Shaping a minibinder for a DUF429 protein

A lone tryptophan sits on a strand of this target, amid a patch of hydrophobic and charged side chains. The target is a DUF429 domain-containing protein from unclassified Alphaproteobacteria, possibly just one domain of it. All structures and binding effects here are model predictions, and experiments could disagree.

Target: MPFDCTPVTEKQVCSASGNTLGIGINSWLAEPVRSRAIPPWYVSRRPECVGAAVAVLSRARELISDERRWCKRAFAVAWLDIPVHAGSRFARRYCALGAIKRAGRELGLPVDDANRALEWQTIIPVAGWNDDRKRTHADVIVAFDAAIAALDAMPVY

Starting binder: QPFFLYDYMSEEQQKYYERLLDIAMKTGNKNLALLMLDNFIHYNRDDKESYEKFKKMYDEVAQ

In silico complex, binder last:
């Protein structure tokens, strides 16, 4: 019955035996992040550009790592969900794009490749994808992890 | 319009923030006023006259 249903960050059981777990358990073993490889023309492949995109995505992911800091339908919101610009000192929660804008501002790094790398994983534009009624916070975190993994896998010049 | 899709306020967003700023000023809600003024400063950053006006208002409230 089991197929790909176990994205799990539980402790790995380091069984020296070759008969270890990992199949049919719903909860146990971390699986690798699944990501769509980024075509070589889709983002800048210079090492500093790939590094900047990874840094921006990593910081943005951290900003929204807690579900209570993630939102829909605004780049950022303050208390009472009042919309604010992503750089506002009053920002408390962010959508995926707002988190990227905030991260780029904090780091002094460009955000275009981070945005594109994330969009490559969401297939549709990130804003609509983030705001979809059925979108979950877990989906967003998985997409960030997939984008980072895809950038880390790119050959650079 | 759930999203700031542009680097400017739409007319609807501007009316919303103007109403909240007016309420904040009339009720003495300093933090709400600063929040609204921070948004106006950001979205008017390319219009020197508006930027300086909102920045001055912000500094006066923040005292």
């Amino acid at each position: 019955m089991p197929f790909d249903c176990t994205p799990v960050t539980e402790k790995q059981v380091c069984s020296a035996s070759g008969n270890t777990l990992g199949i049919g358990i719903n909860s146990w073993l971390a699986e690798p992040v699944r990501s769509r490889a980024i075509p070589p023309w889709y983002v800048s492949r210079r090492p500093e550009c790939v590094g900047a995109a990874v840094a921006v995505l990593s910081r943005a992911r951290e900003l929204i790592s807690d579900e209570r800091r993630w939102c829909k339908r605004a780049f950022a919101v303050a208390w009472l969900d009042i919309p604010v610009h992503a750089g506002s000192r009053f920002a408390r929660r962010y959508c995926a794009l707002g988190a990227i804008k905030r991260a780029g501002r904090e780091l002094g790094l460009p955000v275009d490749d981070a945005n594109r790398a994330l969009e490559w994983q969401t297939i549709i534009p990130v804003a609509g994808w983030n705001d979809d009624r059925k979108r979950t916070h877990a989906d967003v975190i998985v997409a960030f992890d997939a984008a980072i993994a895809a950038l880390d896998a790119m050959p650079v010049y | 319009q759930p999203f700031f899709l542009y680097d400017y306020m739409s007319e609807e967003q501007q009316k919303y923030y103007e109403r909240l700023l007016d309420i904040a000023m009339k009720t003495g809600n300093k933090n709400l006023a600063l929040l609204m003024l921070d948004n106006f400063i950001h979205y008017n950053r390319d219009d020197k006259e508006s930027y300086e006006k909102f920045k001055k208002m912000y500094d006066e409230v923040a005292q």

The binder has 63 residues, and any residue numbered higher belongs to the target. Its second helix initially lies along W79, V84, H85 and F90. Each variant is built on the best design so far and compared with it.

What does L5->Y/Y6->S/E11->P do? L5 grazes F75, while the other two have no lasting target contact. Result: predicted affinity is higher, and all three changes stay. Y5 nestles against R73, A74, F75, C95 and A127, hydrogen bonding to D131 and the R73 backbone. A hydroxyl-tipped ring seems suited to this partly polar pocket, though it is not tested alone.

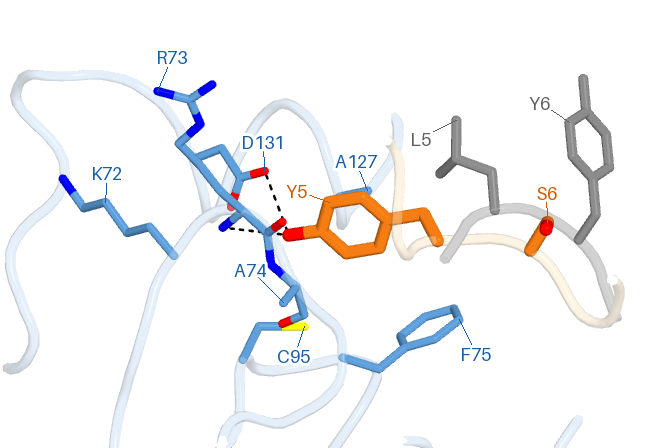
L5->Y and Y6->S near F75 and D131, with old side chains gray, new ones orange and target residues blue. In every panel, a dashed line is a polar contact in that particular model; the description keeps to bonds found in a majority of the models.

How about Y43->L, where the tyrosine rests against H85? Result: the variant is predicted to bind worse. Leucine loses the contact, perhaps lacking the reach and flat face of a ring.

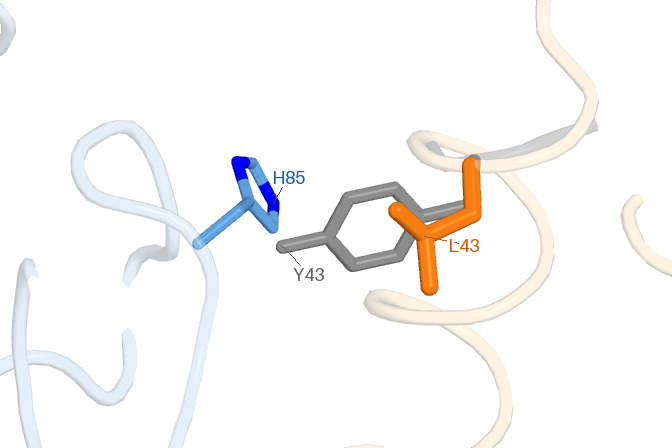
Y43->L beside H85.

What follows from Y5->E/N31->F/D38->N? Y5 fills its pocket, N31 brushes W79 and F90, and D38 hydrogen bonds to H85 and S88. Result: predicted affinity is far lower. The binder cannot be placed reliably. Putting an acid near D131 and removing the charge at 38 are both plausible causes.

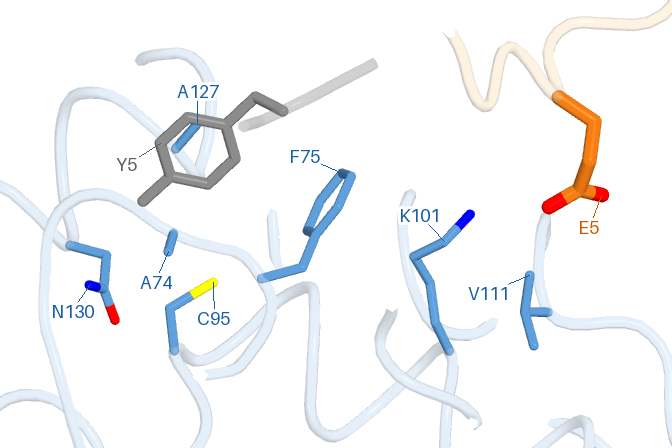
Y5->E laid onto the earlier pose, near F75, C95 and A127.

And D7->P/L32->Y/D38->Y? D7 forms a salt bridge with K101, L32 skims W79 and I82, and D38 bonds to H85 and S88. Result: this is a much poorer predicted binder. Its position is uncertain, possibly because two polar anchors go at once.

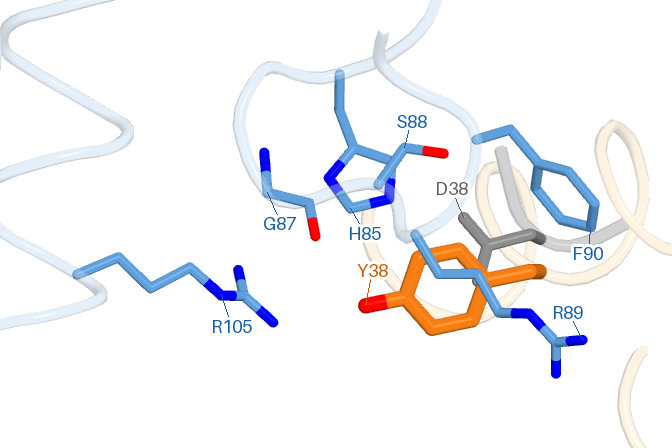
D38->Y laid onto the earlier pose, near H85, S88 and F90.

What about Q1->W/D7->E/Y17->M/M36->K? Q1 grazes R73 and P83, D7 pairs with K101, Y17 hydrogen bonds to the P83 backbone, and M36 brushes I82. Result: the changes are predicted to weaken binding greatly. No dependable pose emerges to show which is responsible.

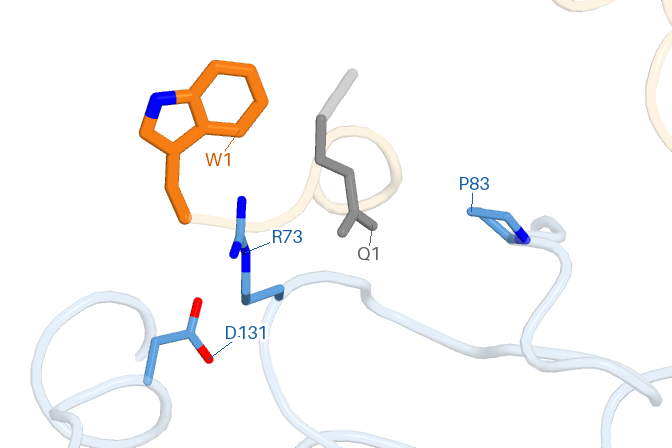
Q1->W laid onto the earlier pose, near R73, P83 and D131.

How does Y17->L/L35->S fare? Y17 bonds to the P83 backbone, and L35 sits among A78, W79, V84 and F90. Result: the variant is expected to be a far weaker binder. The pose is again unresolved. Serine is probably too small and polar for that greasy patch, and losing the ring at 17 may contribute.

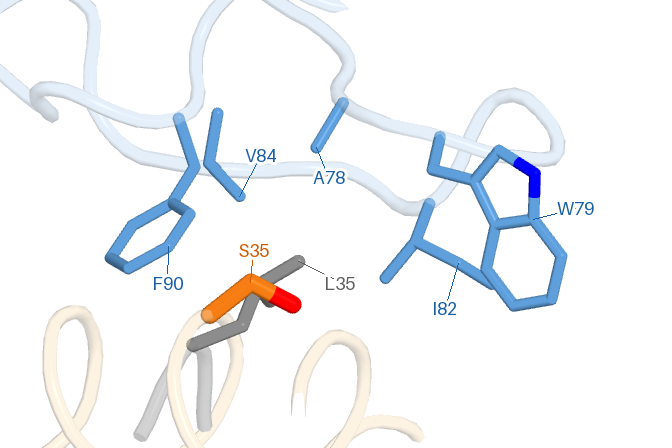
L35->S among A78, W79, V84 and F90.

What comes of Q1->K/Y17->F? Q1 lightly meets R73 and P83, and Y17 has its backbone bond. Result: predicted affinity is about the same, and neither change is kept. F17 leans on P83, suggesting that the hydroxyl is dispensable. Y5 also loses its bond to R73.

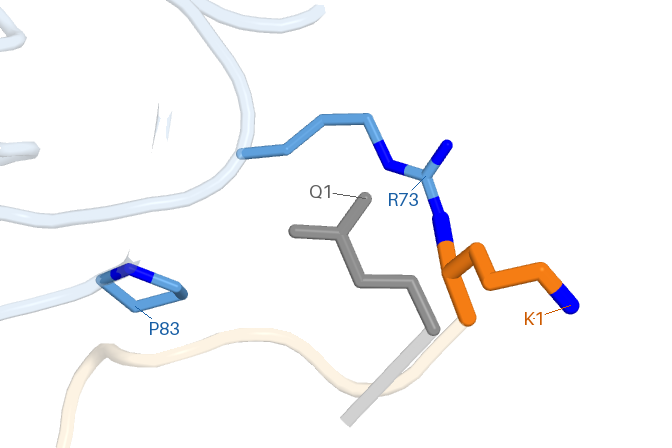
Q1->K near R73 and P83.

What does K15->R/N31->R/L35->I/H42->F bring? K15 is clear of the target, N31 grazes W79 and F90, L35 occupies the hydrophobic patch, and H42 touches and hydrogen bonds to H85. Result: the variant is predicted to bind better and becomes the best design so far. R31 lies against W79, I35 against A78 and F90, and F42 against H85. Arginine often pairs well with an aromatic face, but the credit cannot be divided.

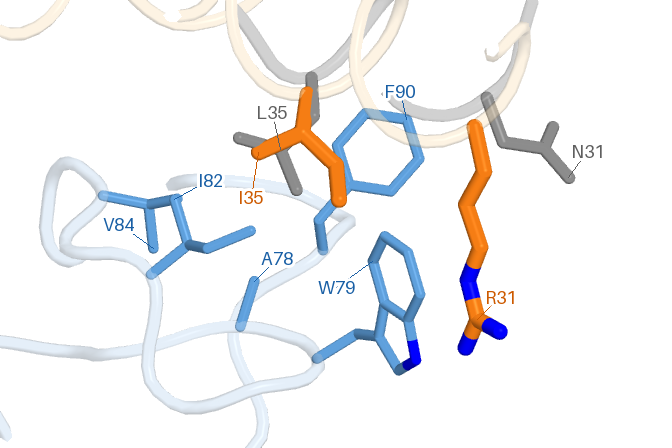
L35->I and N31->R near A78, W79 and F90.

What happens with I35->Y/Y58->F? I35 meets A78 and F90, and Y58 also touches F90. Result: predicted affinity falls sharply. Y35 additionally reaches W79 and I82, and F58 meets R89, but Y17 loses its bond to P83. The bulky ring at 35 may shift the binder.

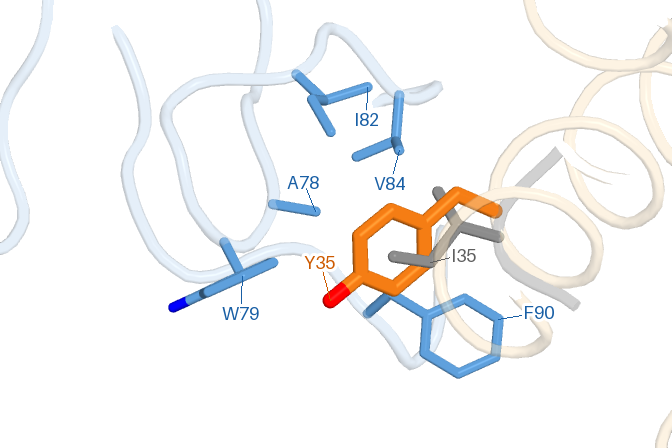
I35->Y among A78, W79, I82 and F90.

And D38->F/F42->S? D38 bonds to H85 and S88 beside F90, while F42 rests on H85. Result: the pair is predicted to bind much worse. F38 touches S88, R89 and F90 but cannot make those hydrogen bonds, a likely cost. S42 still meets H85, and the binder's R45 comes near the like-charged R105.

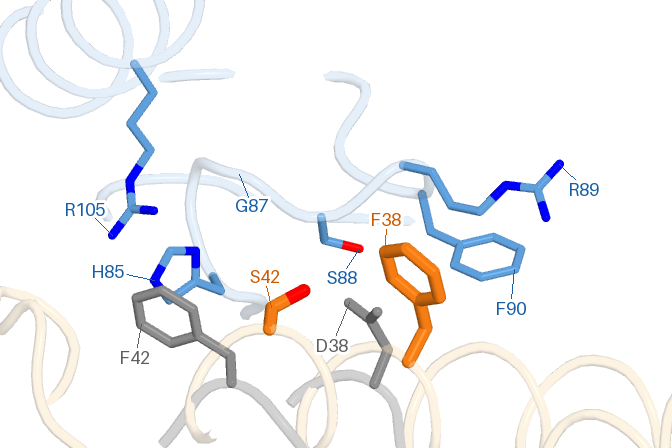
D38->F and F42->S near H85, S88 and F90.

What of D46->G, in a loop away from the target? Result: predicted binding is essentially unchanged, so D46 stays. Glycine makes no contact either.

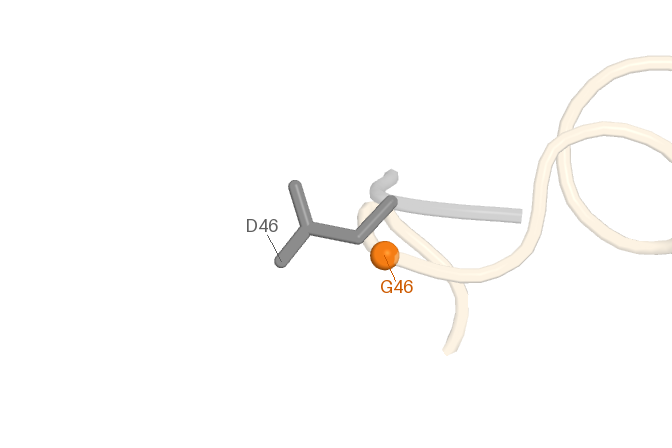
D46->G, with no target residue close enough to draw.

How does Y16->S/Y17->F/I35->Q turn out? Both tyrosines lie against P83, Y17 also bonding to its backbone, and I35 meets A78 and F90. Result: it is a far poorer predicted binder. S16 loses P83, while Q35 sits in the patch and bonds to the W79 backbone. Since Y17->F was tolerated earlier, the lost ring at 16 or the polar amide at 35 is more suspect.

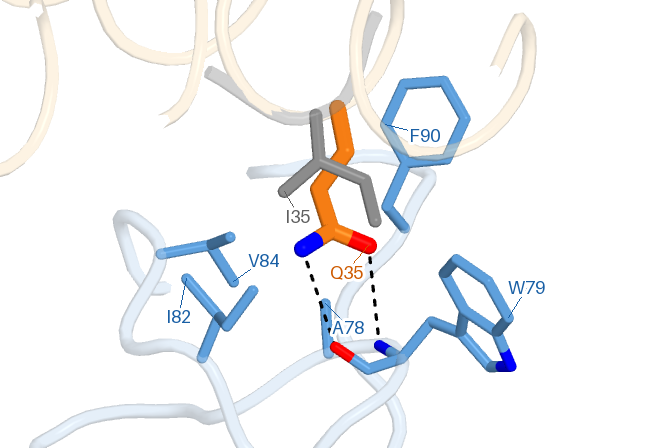
I35->Q among A78, W79, V84 and F90.

What about Q1->D/S6->Y/R31->T/F42->H? Q1 is free of the target, S6 skims F75, R31 lies on W79 and F42 on H85. Result: predicted affinity is lower. H42 regains its hydrogen bond, T31 still meets W79, and D1 and Y6 make only glancing contacts. The contacts leave the decline unexplained.

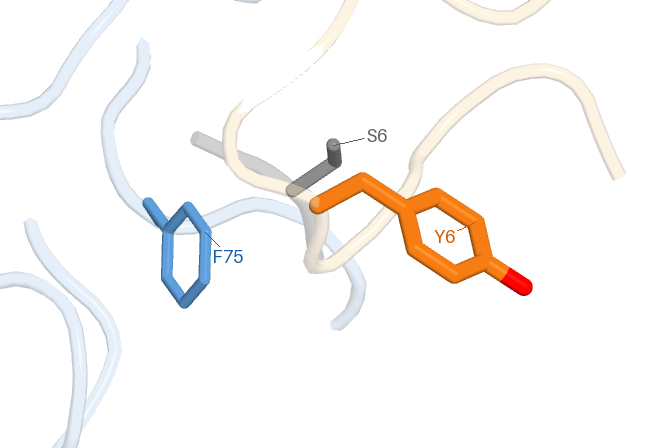
S6->Y beside F75.

What does F3->N do, now that F3 has no persistent target contact? Result: this single change is predicted to strengthen binding and is carried forward. N3 has no such contact either. Removing an exposed hydrophobic ring might help, but the interface offers no direct explanation.

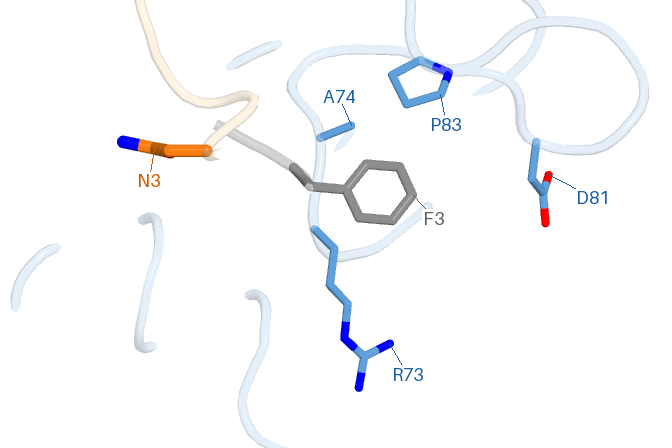
F3->N near R73, A74 and P83.

How about S6->T/L20->F/I35->F? S6 grazes F75, L20 grazes I82, and I35 here touches A78, W79 and F90. Result: the variant is expected to be a much weaker binder. F35 keeps the same neighbors, but Y17 loses its bond to P83 and Y43 leaves H85. Once more, a ring at 35 may be crowding the fit.

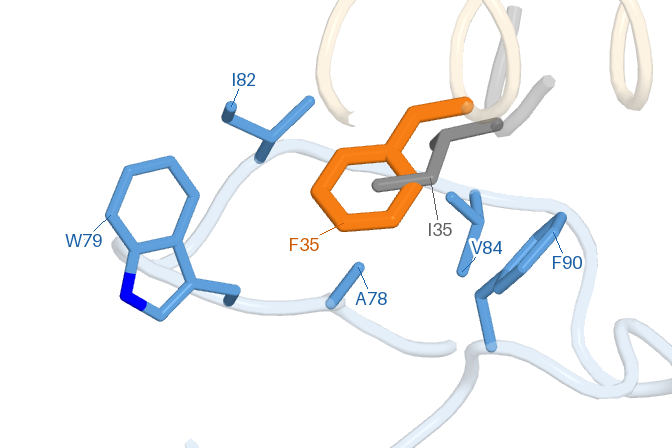
I35->F among A78, W79 and F90.

And Y8->E, at a loop position that does not engage the target? Result: predicted affinity holds about level, and Y8 remains. Glutamate finds no partner there.

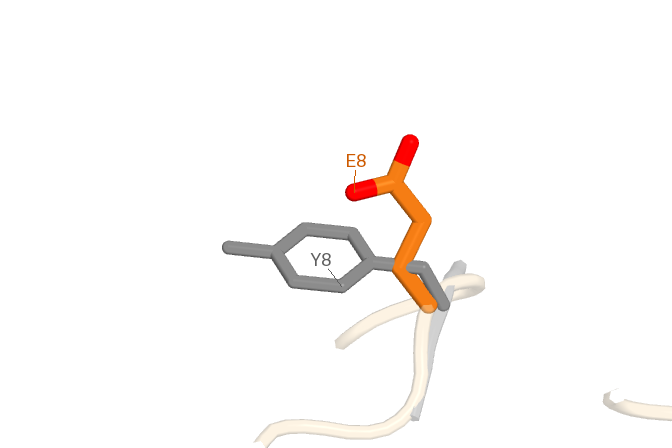
Y8->E, with no target residue close enough to draw.

What follows from Q13->L/Y17->F? Q13 is off the interface, and Y17 bonds to the P83 backbone. Result: the variant is a better predicted binder, and both changes are kept. L13 stays clear of the target and F17 only brushes P83, so contacts do not account for the gain. Leucine could be steadying the binder's first helix.

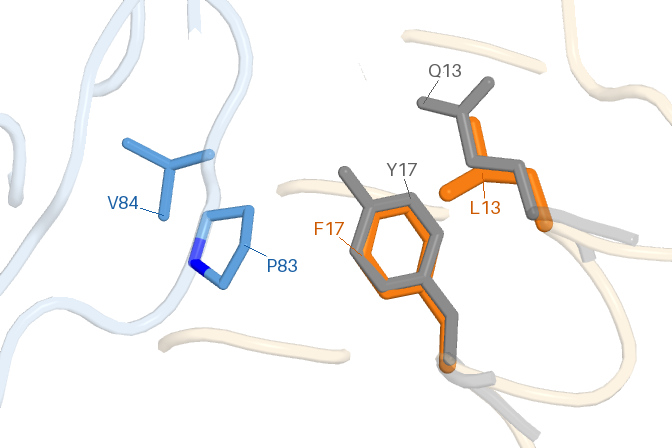
Y17->F and Q13->L near P83 and V84.

What happens with Y5->L/I35->L? Y5 bonds to R73 and D131 in its pocket, and I35 meets A78 and F90. Result: the changes are predicted to weaken binding. L35 touches more of its patch, but L5 loses C95, A127 and both hydrogen bonds. The shorter reach at 5 is the likelier cause.

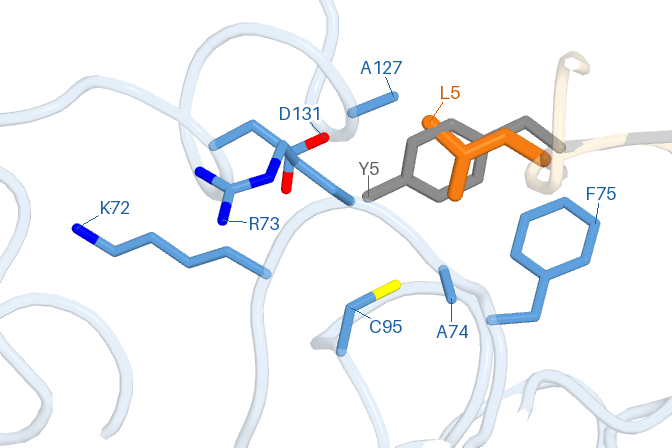
Y5->L near R73, F75, C95 and D131.

What does Y5->R do to that same network, running from R73 to D131? Result: the variant is predicted to bind about equally well, and tyrosine stays. R5 still reaches C95 and A127 and forms a salt bridge with D131, apparently making up for the tyrosine's hydrogen bonds.

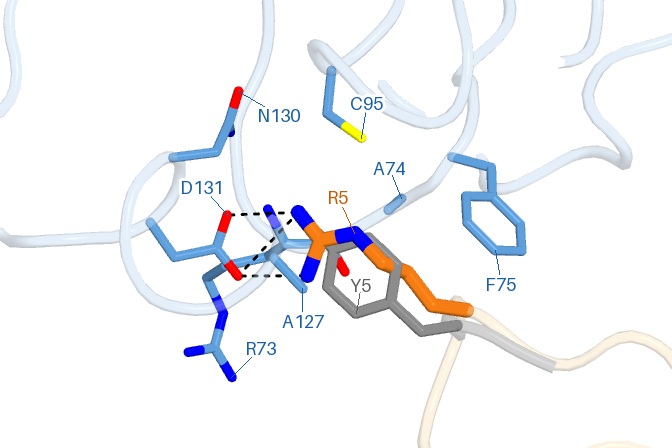
Y5->R near F75, C95, A127 and D131.

The best design overall carries F3->N/L5->Y/Y6->S/E11->P/Q13->L/K15->R/Y17->F/N31->R/L35->I/H42->F. It is predicted to bind far better than the start, with a confidently modelled interface.

Final binder: QPNFYSDYMSPELQRYFERLLDIAMKTGNKRLALIMLDNFIFYNRDDKESYEKFKKMYDEVAQ

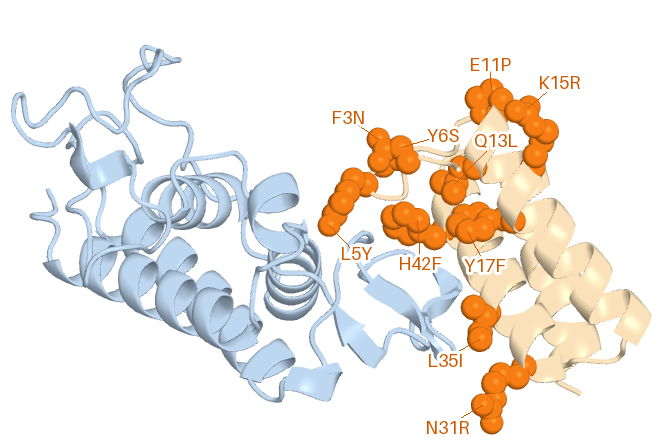
The final complex, with the target pale blue, the binder pale orange and side chains that differ from the start as orange spheres.

The predictions favor a long side chain with a polar tip at binder position 5, tyrosine or arginine, passing F75 to reach D131. At 35 they favor isoleucine or leucine against A78 and F90. They also favor keeping D38 for its bonds to H85 and S88, and tyrosine over leucine at 43, although that residue's contact with H85 comes and goes.

In the final model, F4 and Y16 cover P83, D7 pairs with K101, N39 bonds to the P83 and H85 backbone, and Y58 bonds to R89. R31 lies on W79 despite the nearby positive R92, L32 meets I82, L34 meets F90, and F42 rests on H85. None of these is tested alone.

The changes to avoid, judging from variants that altered several positions together, are an acid at 5, aromatic or polar residues at 35, and loss of the aspartate at 38. Extra contacts alone do not guarantee higher predicted affinity.